The binder covered a patch of the DUF5615 domain-containing protein from a Hyphomonadaceae bacterium, where strands and neighboring helices presented hydrophobic side chains among arginines and glutamates. All structures and binding effects here were computed, and none was measured.

Target: MRFLVDTNLPPALATWLIARGQEARHAAVVLSPQADDRAIWAEAIATGAVVITKDSDYLDLAARVGGARVVLLRCGNLKLAPFRAWFEARWPTVEGLLDLGETALELR

Starting antibody Fv: VH: EVQLVESGGGLVQPGGSLRLSCAASGFTFSDYFIHWVRQAPGKGLEWVASIWAFNGNTYYADSVKGRFTISADTSKNTAYLQMNSLRAEDTAVYYCARYHLFKGFDYWGQGTLVTVSS VL: DIQMTQSPSSLSASVGDRVTITCRASQSINNWLAWYQQKPGKAPKLLIYSASKLESGVPSRFSGSRSGTDFTLTISSLQPEDFATYYCQQNYGYPFTFGQGTKVEIK

Predicted complex (target, then binder):
């Protein structure tokens, strides 16, 4: 699957997804450090990417605009190593639900 | 079908100006970066400039910064390259290309030749 | 800026030969590398993206691989239509940069 990682998440998340056989890009690296949620959503629609974010505004974009999918991370402000452990523990659930066609996921 | 068609190339004297056009069709124009990539005769490919029509953000190669201006008209699905203060080393075929965030330049135009010569 | 060093600059090979072209990035670019084919008088055509993924319609004799900052395009059995110049390109970040190209000539 293709993933577009929101600007305020670590670029390392894209690297971890690639290591798991996915396509992933970080929005600040490939679009703009100033890319807002509307711009990121437009690119996700154009490329068929799933947006990964901590910003709940993307749930509203998914519901009201549609055309792309979102994974919302409700992990707070973890340092990088705890964040990796948190994400990797939940990855099988993310992959499974996306494979089943879920369009908006919320991970706690 | 995704299509990109360049136009506006020609012969121009050093120090002159030229505007290239890239007419796009078959995709949502504002969703993609449009790039100009050039190729001097018998040489390799050189990235020149890009624009994201969604928000108007632009990027330039150092070799053209301050002389070239990329722009877009979303109502016409067209990108432009205004080239000022042209030099002999700007002689090239100029391609416009669509940038796919996960692939790179997935669609290219046929190119338009710019010759800068006295 | 990220420099892409491509080799060889040219090669001659026979139909059916295995052909290998290499490209090295001056810094880590993860897998953000594309390969293009360009035939004389034509625009470049995307062959490989993300270092190893084939673009739609590209024959399976083309493959790409990565080892660190070293990238390889392989044509497993060269065909007459593969006479072209090949370019690598990093799409990790601006400014986007290309290798110098490899001209493949059929003997």
């Amino acid at each position: 699957m293709r993933f577009l990682v929101d600007t305020n998440l670590p670029p390392a998340l894209a690297t971890w997804l690639i290591a798991r056989g996915q396509e992933a890009r970080h929005a600040a690296v490939v679009l703009s450090p100033q890319a807002d949620d509307r711009a990121i959503w437009a690119e996700a629609i154009a490329t068929g990417a799933v947006v990964i974010t901590k910003d709940s505004d993307y749930l509203d974009l998914a519901a009201r605009v549609g055309g792309a999918r979102v994974v919302l991370l409700r992990c707070g402000n973890l340092k990088l190593a705890p964040f990796r452990a948190w994400f990797e523990a939940r990855w099988p659930t993310v992959e499974g639900l996306l494979d089943l066609g879920e369009t908006a996921l919320e991970l706690r | 079908e995704v299509q990109l068609v360049e136009s506006g190339g020609g012969l121009v004297q050093p120090g002159g100006s030229l505007r290239l056009s890239c007419a796009a069709s078959g995709f949502t124009f504002s969703d993609y970066f449009i790039h100009w990539v050039r190729q001097a005769p018998g040489k390799g490919l050189e990235w020149v400039a890009s624009i994201w029509a969604f928000n108007g953000n632009t990027y330039y190669a150092d070799s053209v910064k301050g002389r070239f201006t990329i722009s877009a008209d979303t109502s016409k699905n067209t990108a432009y390259l205004q080239m000022n203060s042209l030099r002999a080393e700007d002689t090239a075929v100029y391609y416009c290309a669509r940038y796919h965030l996960f692939k790179g330049f997935d669609y290219w135009g046929q190119g338009t030749l710019v010759t800068v010569s006295s | 800026d990220i420099q892409m060093t491509q080799s060889p600059s040219s090669l001659s090979a026979s139909v059916g030969d295995r052909v290998t072209i290499t490209c090295r990035a001056s810094q880590s670019i993860n897998n953000w590398l594309a390969w293009y084919q360009q035939k004389p008088g034509k625009a470049p055509k995307l062959l490989i993206y993300s270092a190893s993924k084939l673009e739609s319609g590209v024959p399976s004799r083309f493959s790409g691989s990565r080892s660190g900052t070293d990238f390889t395009l392989t044509i497993s059995s060269l065909q007459p239509e593969d006479f072209a110049t090949y370019y690598c390109q990093q799409n990790y970040g601006y400014p986007f940069t290309f290798g110098q190209g490899t001209k493949v000539e059929i003997k």

Numbering runs sequentially along each chain. Each variant was built on the incumbent, the best design up to then, and compared with it.

## Variant 1

Heavy-chain Asp31Met + Phe102Gln replaced a CDR-H1 residue touching target Ala46 and a CDR-H3 ring nestled among target Arg2, Phe3, Glu23, Ala24, Arg25, Thr47 and Ala49. Predicted affinity worsened sharply, and no reliable pose emerged. Losing so well-surrounded a ring was the likelier cause, though the replacements were not separated.

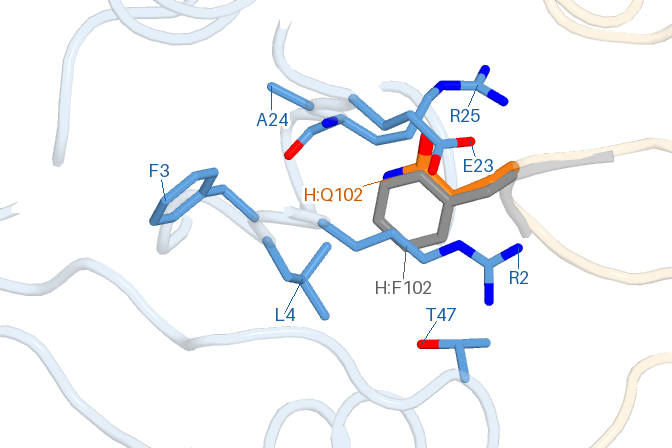
Heavy-chain Phe102Gln overlaid on the earlier pose near target Arg2, Phe3 and Arg25, with the old side chain gray, the new one orange and target residues blue. Only one of the repeated predictions is pictured each time, with dashes for its possible hydrogen bonds; the discussion ignores those that don't recur across predictions.

## Variant 2

Light-chain Asn30Tyr replaced a CDR-L1 amide that hydrogen-bonded to target Thr15. The design ended up a weaker predicted binder, with an uncertain pose. A bulky ring may have fitted poorly against this helix.

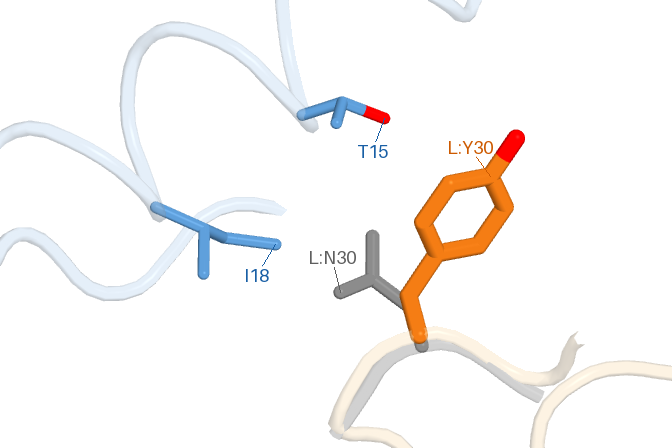
Light-chain Asn30Tyr beside target Thr15 and Ile18.

## Variant 3

Heavy-chain Phe33Ala + Phe102Trp shrank a ring resting on target Leu31 and enlarged the one lying against the target's strands. The pair greatly weakened the modelled interaction, leaving no trustworthy pose. Lost packing, crowding or both could have been responsible.

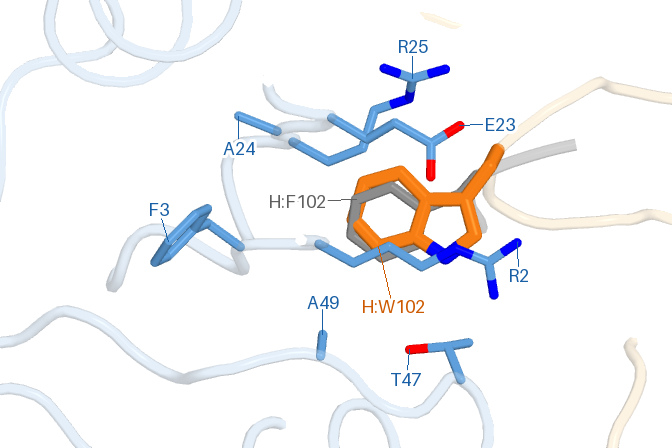
Heavy-chain Phe102Trp among target Arg2, Phe3, Arg25 and Thr47.

## Variant 4

Light-chain Lys53Arg changed a CDR-L2 residue lying against target Glu23. With it, the binder was expected to bind more tightly, and it became the incumbent. Arg53 kept that contact and added a hydrogen bond to the backbone of target Gly21. Its longer reach and extra donors probably helped, while preserving positive charge beside the glutamate.

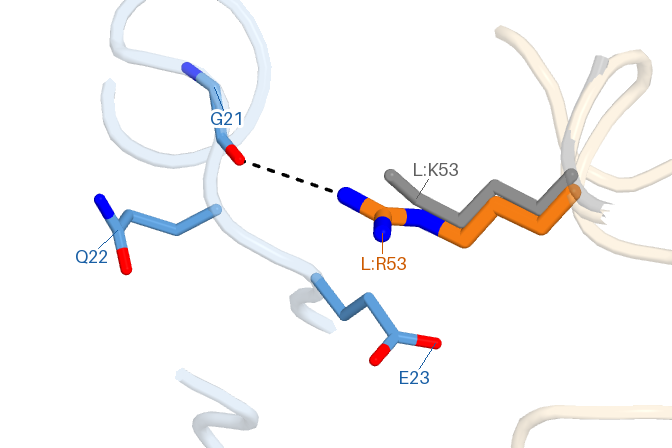
Light-chain Lys53Arg near target Gly21 and Glu23.

## Variant 5

Light-chain Trp32Asp removed an indole that packed against target Ile18 and Arg25 and hydrogen-bonded to the Ala24 backbone. The target was predicted to find this a far looser partner. Asp32 formed a salt bridge with Arg25 but lost the other two residues, while light-chain Asn30 picked up Ile18. Charge pairing apparently could not substitute for a ring lying against the arginine.

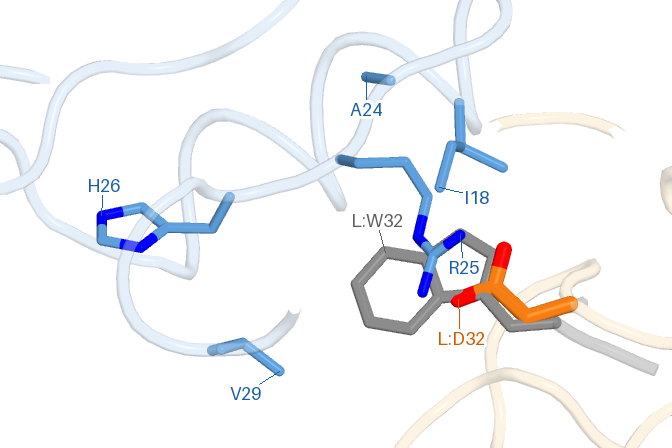
Light-chain Trp32Asp near target Ile18, Ala24 and Arg25.

## Variant 6

Heavy-chain Trp52Phe trimmed a CDR-H2 ring touching target Leu31, Ala39 and Glu43. Computed binding came out far worse than the incumbent's. Phe52 kept Ala39 and Glu43 but lost Leu31, a modest change that did not by itself explain so large a drop.

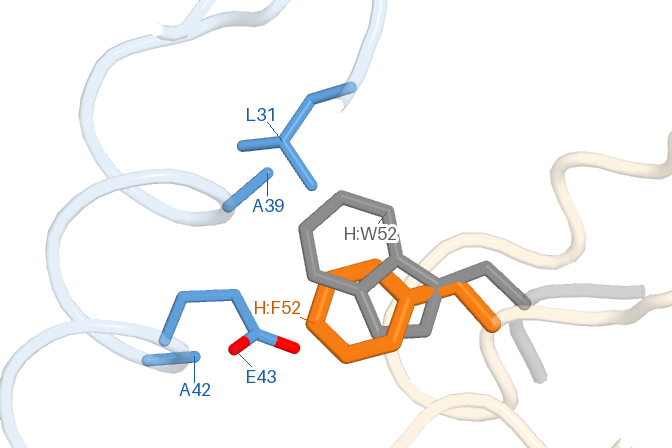
Heavy-chain Trp52Phe near target Leu31, Ala39 and Glu43.

## Variant 7

Heavy-chain Phe33Leu + light-chain Trp32Tyr altered one ring on target Leu31 and another on target Ile18, Ala24 and Arg25. Predicted affinity improved, and both replacements were carried forward. Leu33 only grazed Leu31 and Glu43, while Tyr32 reproduced the indole's packing and backbone hydrogen bond. Tyrosine plausibly suited the site as another ring with a donor, but neither replacement could be credited alone.

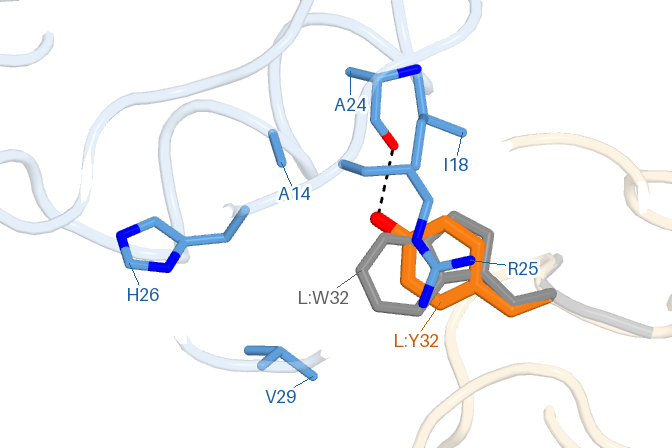
Light-chain Trp32Tyr near target Ile18, Ala24 and Arg25.

## Variant 8

Light-chain Tyr32Phe + Arg53Glu changed the residues hydrogen-bonded to the backbones of target Ala24 and Gly21, respectively. The result was a much weaker predicted binder with no dependable pose. Both side-chain donors were gone, and Glu53 would have faced target Glu23. Repulsion was a plausible contributor, though it was not isolated.

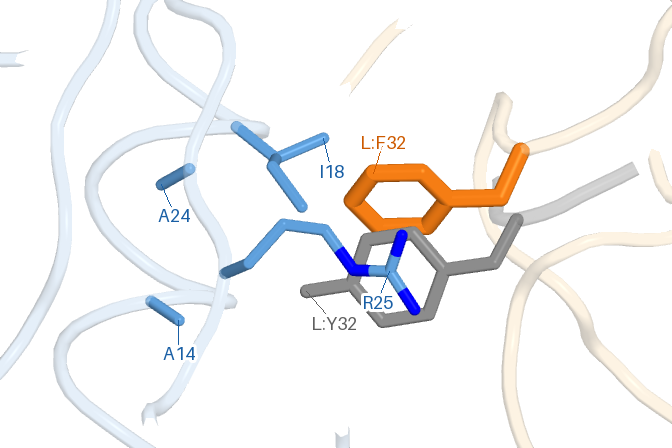
Light-chain Tyr32Phe near target Ile18, Ala24 and Arg25.

## Variant 9

Heavy-chain Asp31Asn + Trp52Phe neutralized the residue on target Ala46 and reduced the ring on target Leu31, Ala39 and Glu43. Together they strengthened the modelled interaction, giving a new incumbent. Asn31 shifted to target Ala42, and Phe52 this time held all three contacts. Heavy-chain Leu101 lost target Leu31, and light-chain Tyr92 lost target Val29.

Removing a negative charge near the helix bearing Glu43 may have helped. However, the changes from variant 7 were also present, so the contrast with variant 6 could not be assigned to Asn31 alone.

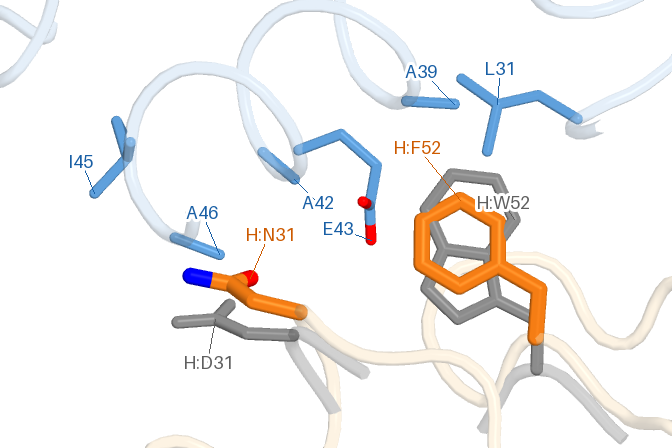
Heavy-chain Asp31Asn + Trp52Phe near target Leu31, Ala39, Ala42, Glu43 and Ala46.

## Variant 10

Heavy-chain Leu101Gly deleted a CDR-H3 side chain packed against target Leu4, Arg25 and Val30. The binder was expected to bind far less tightly. Gly101 kept the backbone hydrogen bond to Arg25 but none of the packing. Heavy-chain Phe102 gained contacts with Leu4 and Arg25, while heavy-chain Tyr99 and light-chain Asn91 lost their hydrogen bonds to Arg25. The leucine probably both filled a hydrophobic hollow and steadied the loop.

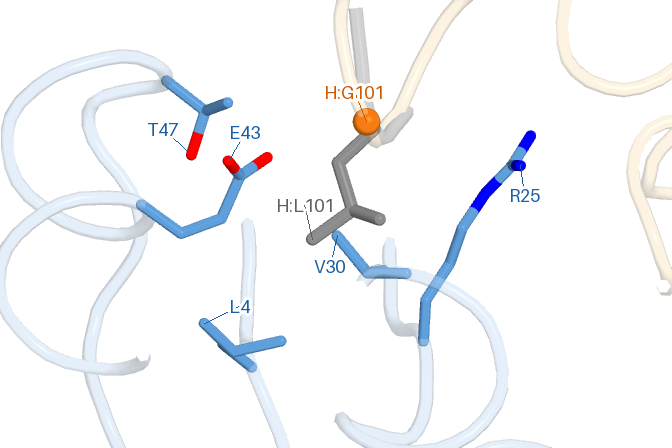
Heavy-chain Leu101Gly near target Leu4, Arg25 and Val30.

## Variant 11

Heavy-chain Tyr32Arg + Tyr59Asn replaced tyrosines hydrogen-bonded to the backbones of target Ala46 and Leu31, respectively. The target was predicted to find this an essentially unchanged partner, so the incumbent stayed. Arg32 preserved the bond and packing at Ala46, whereas Asn59 made no lasting contact. Tyr59's bond seemed dispensable, unless offset by heavy-chain Leu101 regaining target Leu31.

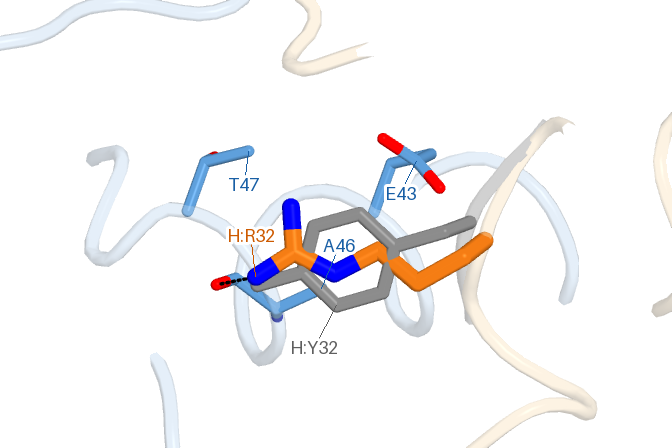
Heavy-chain Tyr32Arg near target Glu43, Ala46 and Thr47.

## Variant 12

Heavy-chain Tyr32Ile + Tyr99Phe changed the ring on target Ala46 and one that touched target Val30 and hydrogen-bonded to target Arg25. Computed binding was about level with the incumbent's, and the pair was not kept. Ile32 had no steady contact, and Phe99 merely brushed Arg25. New hydrogen bonds, from heavy-chain Asn57 to target Ser32 and light-chain Asn91 to Arg25, may have compensated, although light-chain Tyr92 lost its bond to Arg25.

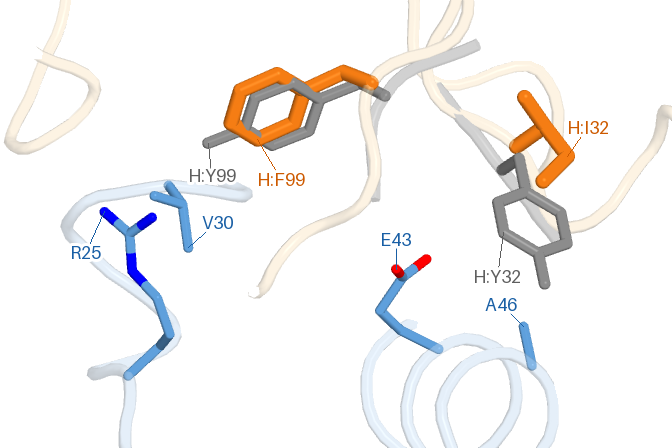
Heavy-chain Tyr32Ile + Tyr99Phe near target Arg25, Val30 and Ala46.

## Variant 13

Heavy-chain Phe102Trp alone enlarged the ring enclosed by the target's strands, Thr47 and Ala49. Predicted affinity fell steeply, with no credible pose. The pocket was probably too tight for an indole, which could also have accounted for variant 3.

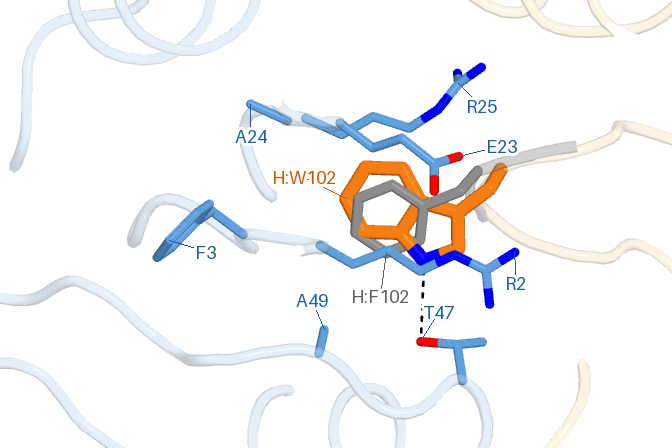
Heavy-chain Phe102Trp among target Arg2, Phe3, Glu23, Arg25 and Thr47.

## Variant 14

Heavy-chain Phe52Arg put a positive charge in place of the ring on target Leu31, Ala39 and Glu43. The design ended up binding much like the incumbent in the prediction and was set aside. Arg52 lost Leu31, kept Ala39 and formed a salt bridge with Glu43, perhaps an even trade of packing for charge pairing.

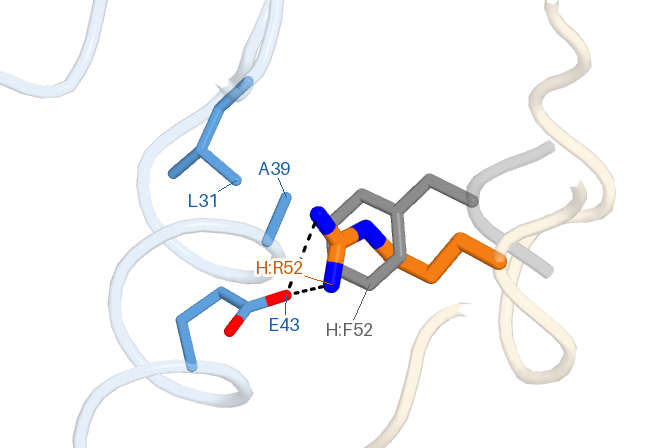
Heavy-chain Phe52Arg near target Leu31, Ala39 and Glu43.

## Variant 15

Heavy-chain Asn55Asp + light-chain Tyr32His changed a CDR-H2 residue skimming target Ala39 and the ring on target Ile18, Ala24 and Arg25. The pair strengthened the predicted interaction and was kept. Asp55 remained marginal, and His32 retained only Arg25. Light-chain Asn30 took over target Ile18 from light-chain Asn31, while heavy-chain Leu101 gained target Leu31 and Glu43. A smaller ring may have let the loops settle closer, but the contacts did not establish which replacement helped.

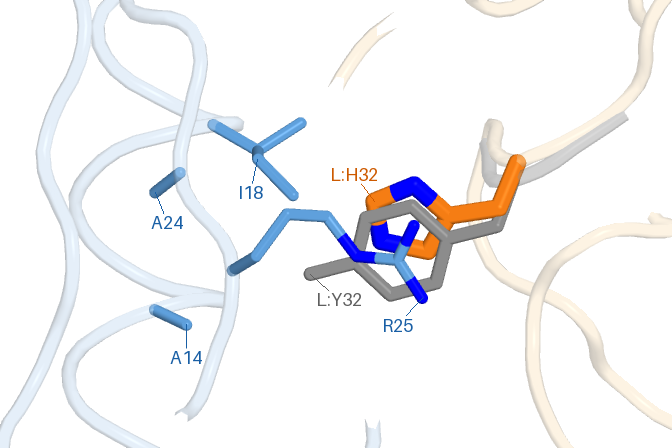
Light-chain Tyr32His near target Ile18, Ala24 and Arg25.

## The resulting design

Variant 15 was the best overall, with a confidently modelled interface and far better predicted binding than the start. It carried heavy-chain Asp31Asn + Phe33Leu + Trp52Phe + Asn55Asp and light-chain Trp32His + Lys53Arg.

Final sequence: VH: EVQLVESGGGLVQPGGSLRLSCAASGFTFSNYLIHWVRQAPGKGLEWVASIFAFDGNTYYADSVKGRFTISADTSKNTAYLQMNSLRAEDTAVYYCARYHLFKGFDYWGQGTLVTVSS VL: DIQMTQSPSSLSASVGDRVTITCRASQSINNHLAWYQQKPGKAPKLLIYSASRLESGVPSRFSGSRSGTDFTLTISSLQPEDFATYYCQQNYGYPFTFGQGTKVEIK

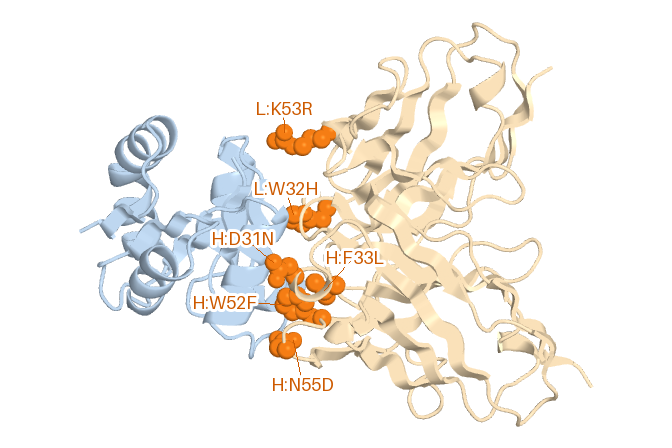
The final complex, with the target pale blue, the binder pale orange and side chains differing from the start as orange spheres.

## What the target wanted

The predictions favored a hydrophobic CDR-H3 core, with heavy-chain Leu101 against target Leu4 and Val30, and heavy-chain Phe102 against the strands. Target Arg25 was the hub, held by backbone hydrogen bonds and a ring at light-chain 32. Every incumbent had a polar aromatic there: tryptophan, tyrosine or histidine. At light-chain 53, arginine was preferred, reaching target Gly21 beside Glu23.

The helical side appeared more forgiving. Heavy-chain 52 accepted an aromatic ring or an arginine paired with target Glu43, depending on context, and heavy-chain 32, 59 and 99 tolerated paired replacements.

The predictions argued against glycine at heavy-chain 101, tryptophan at heavy-chain 102, tyrosine at light-chain 30 and aspartate at light-chain 32. Glutamine at heavy-chain 102 and glutamate at light-chain 53 also looked unfavorable, though each was tried only alongside another replacement.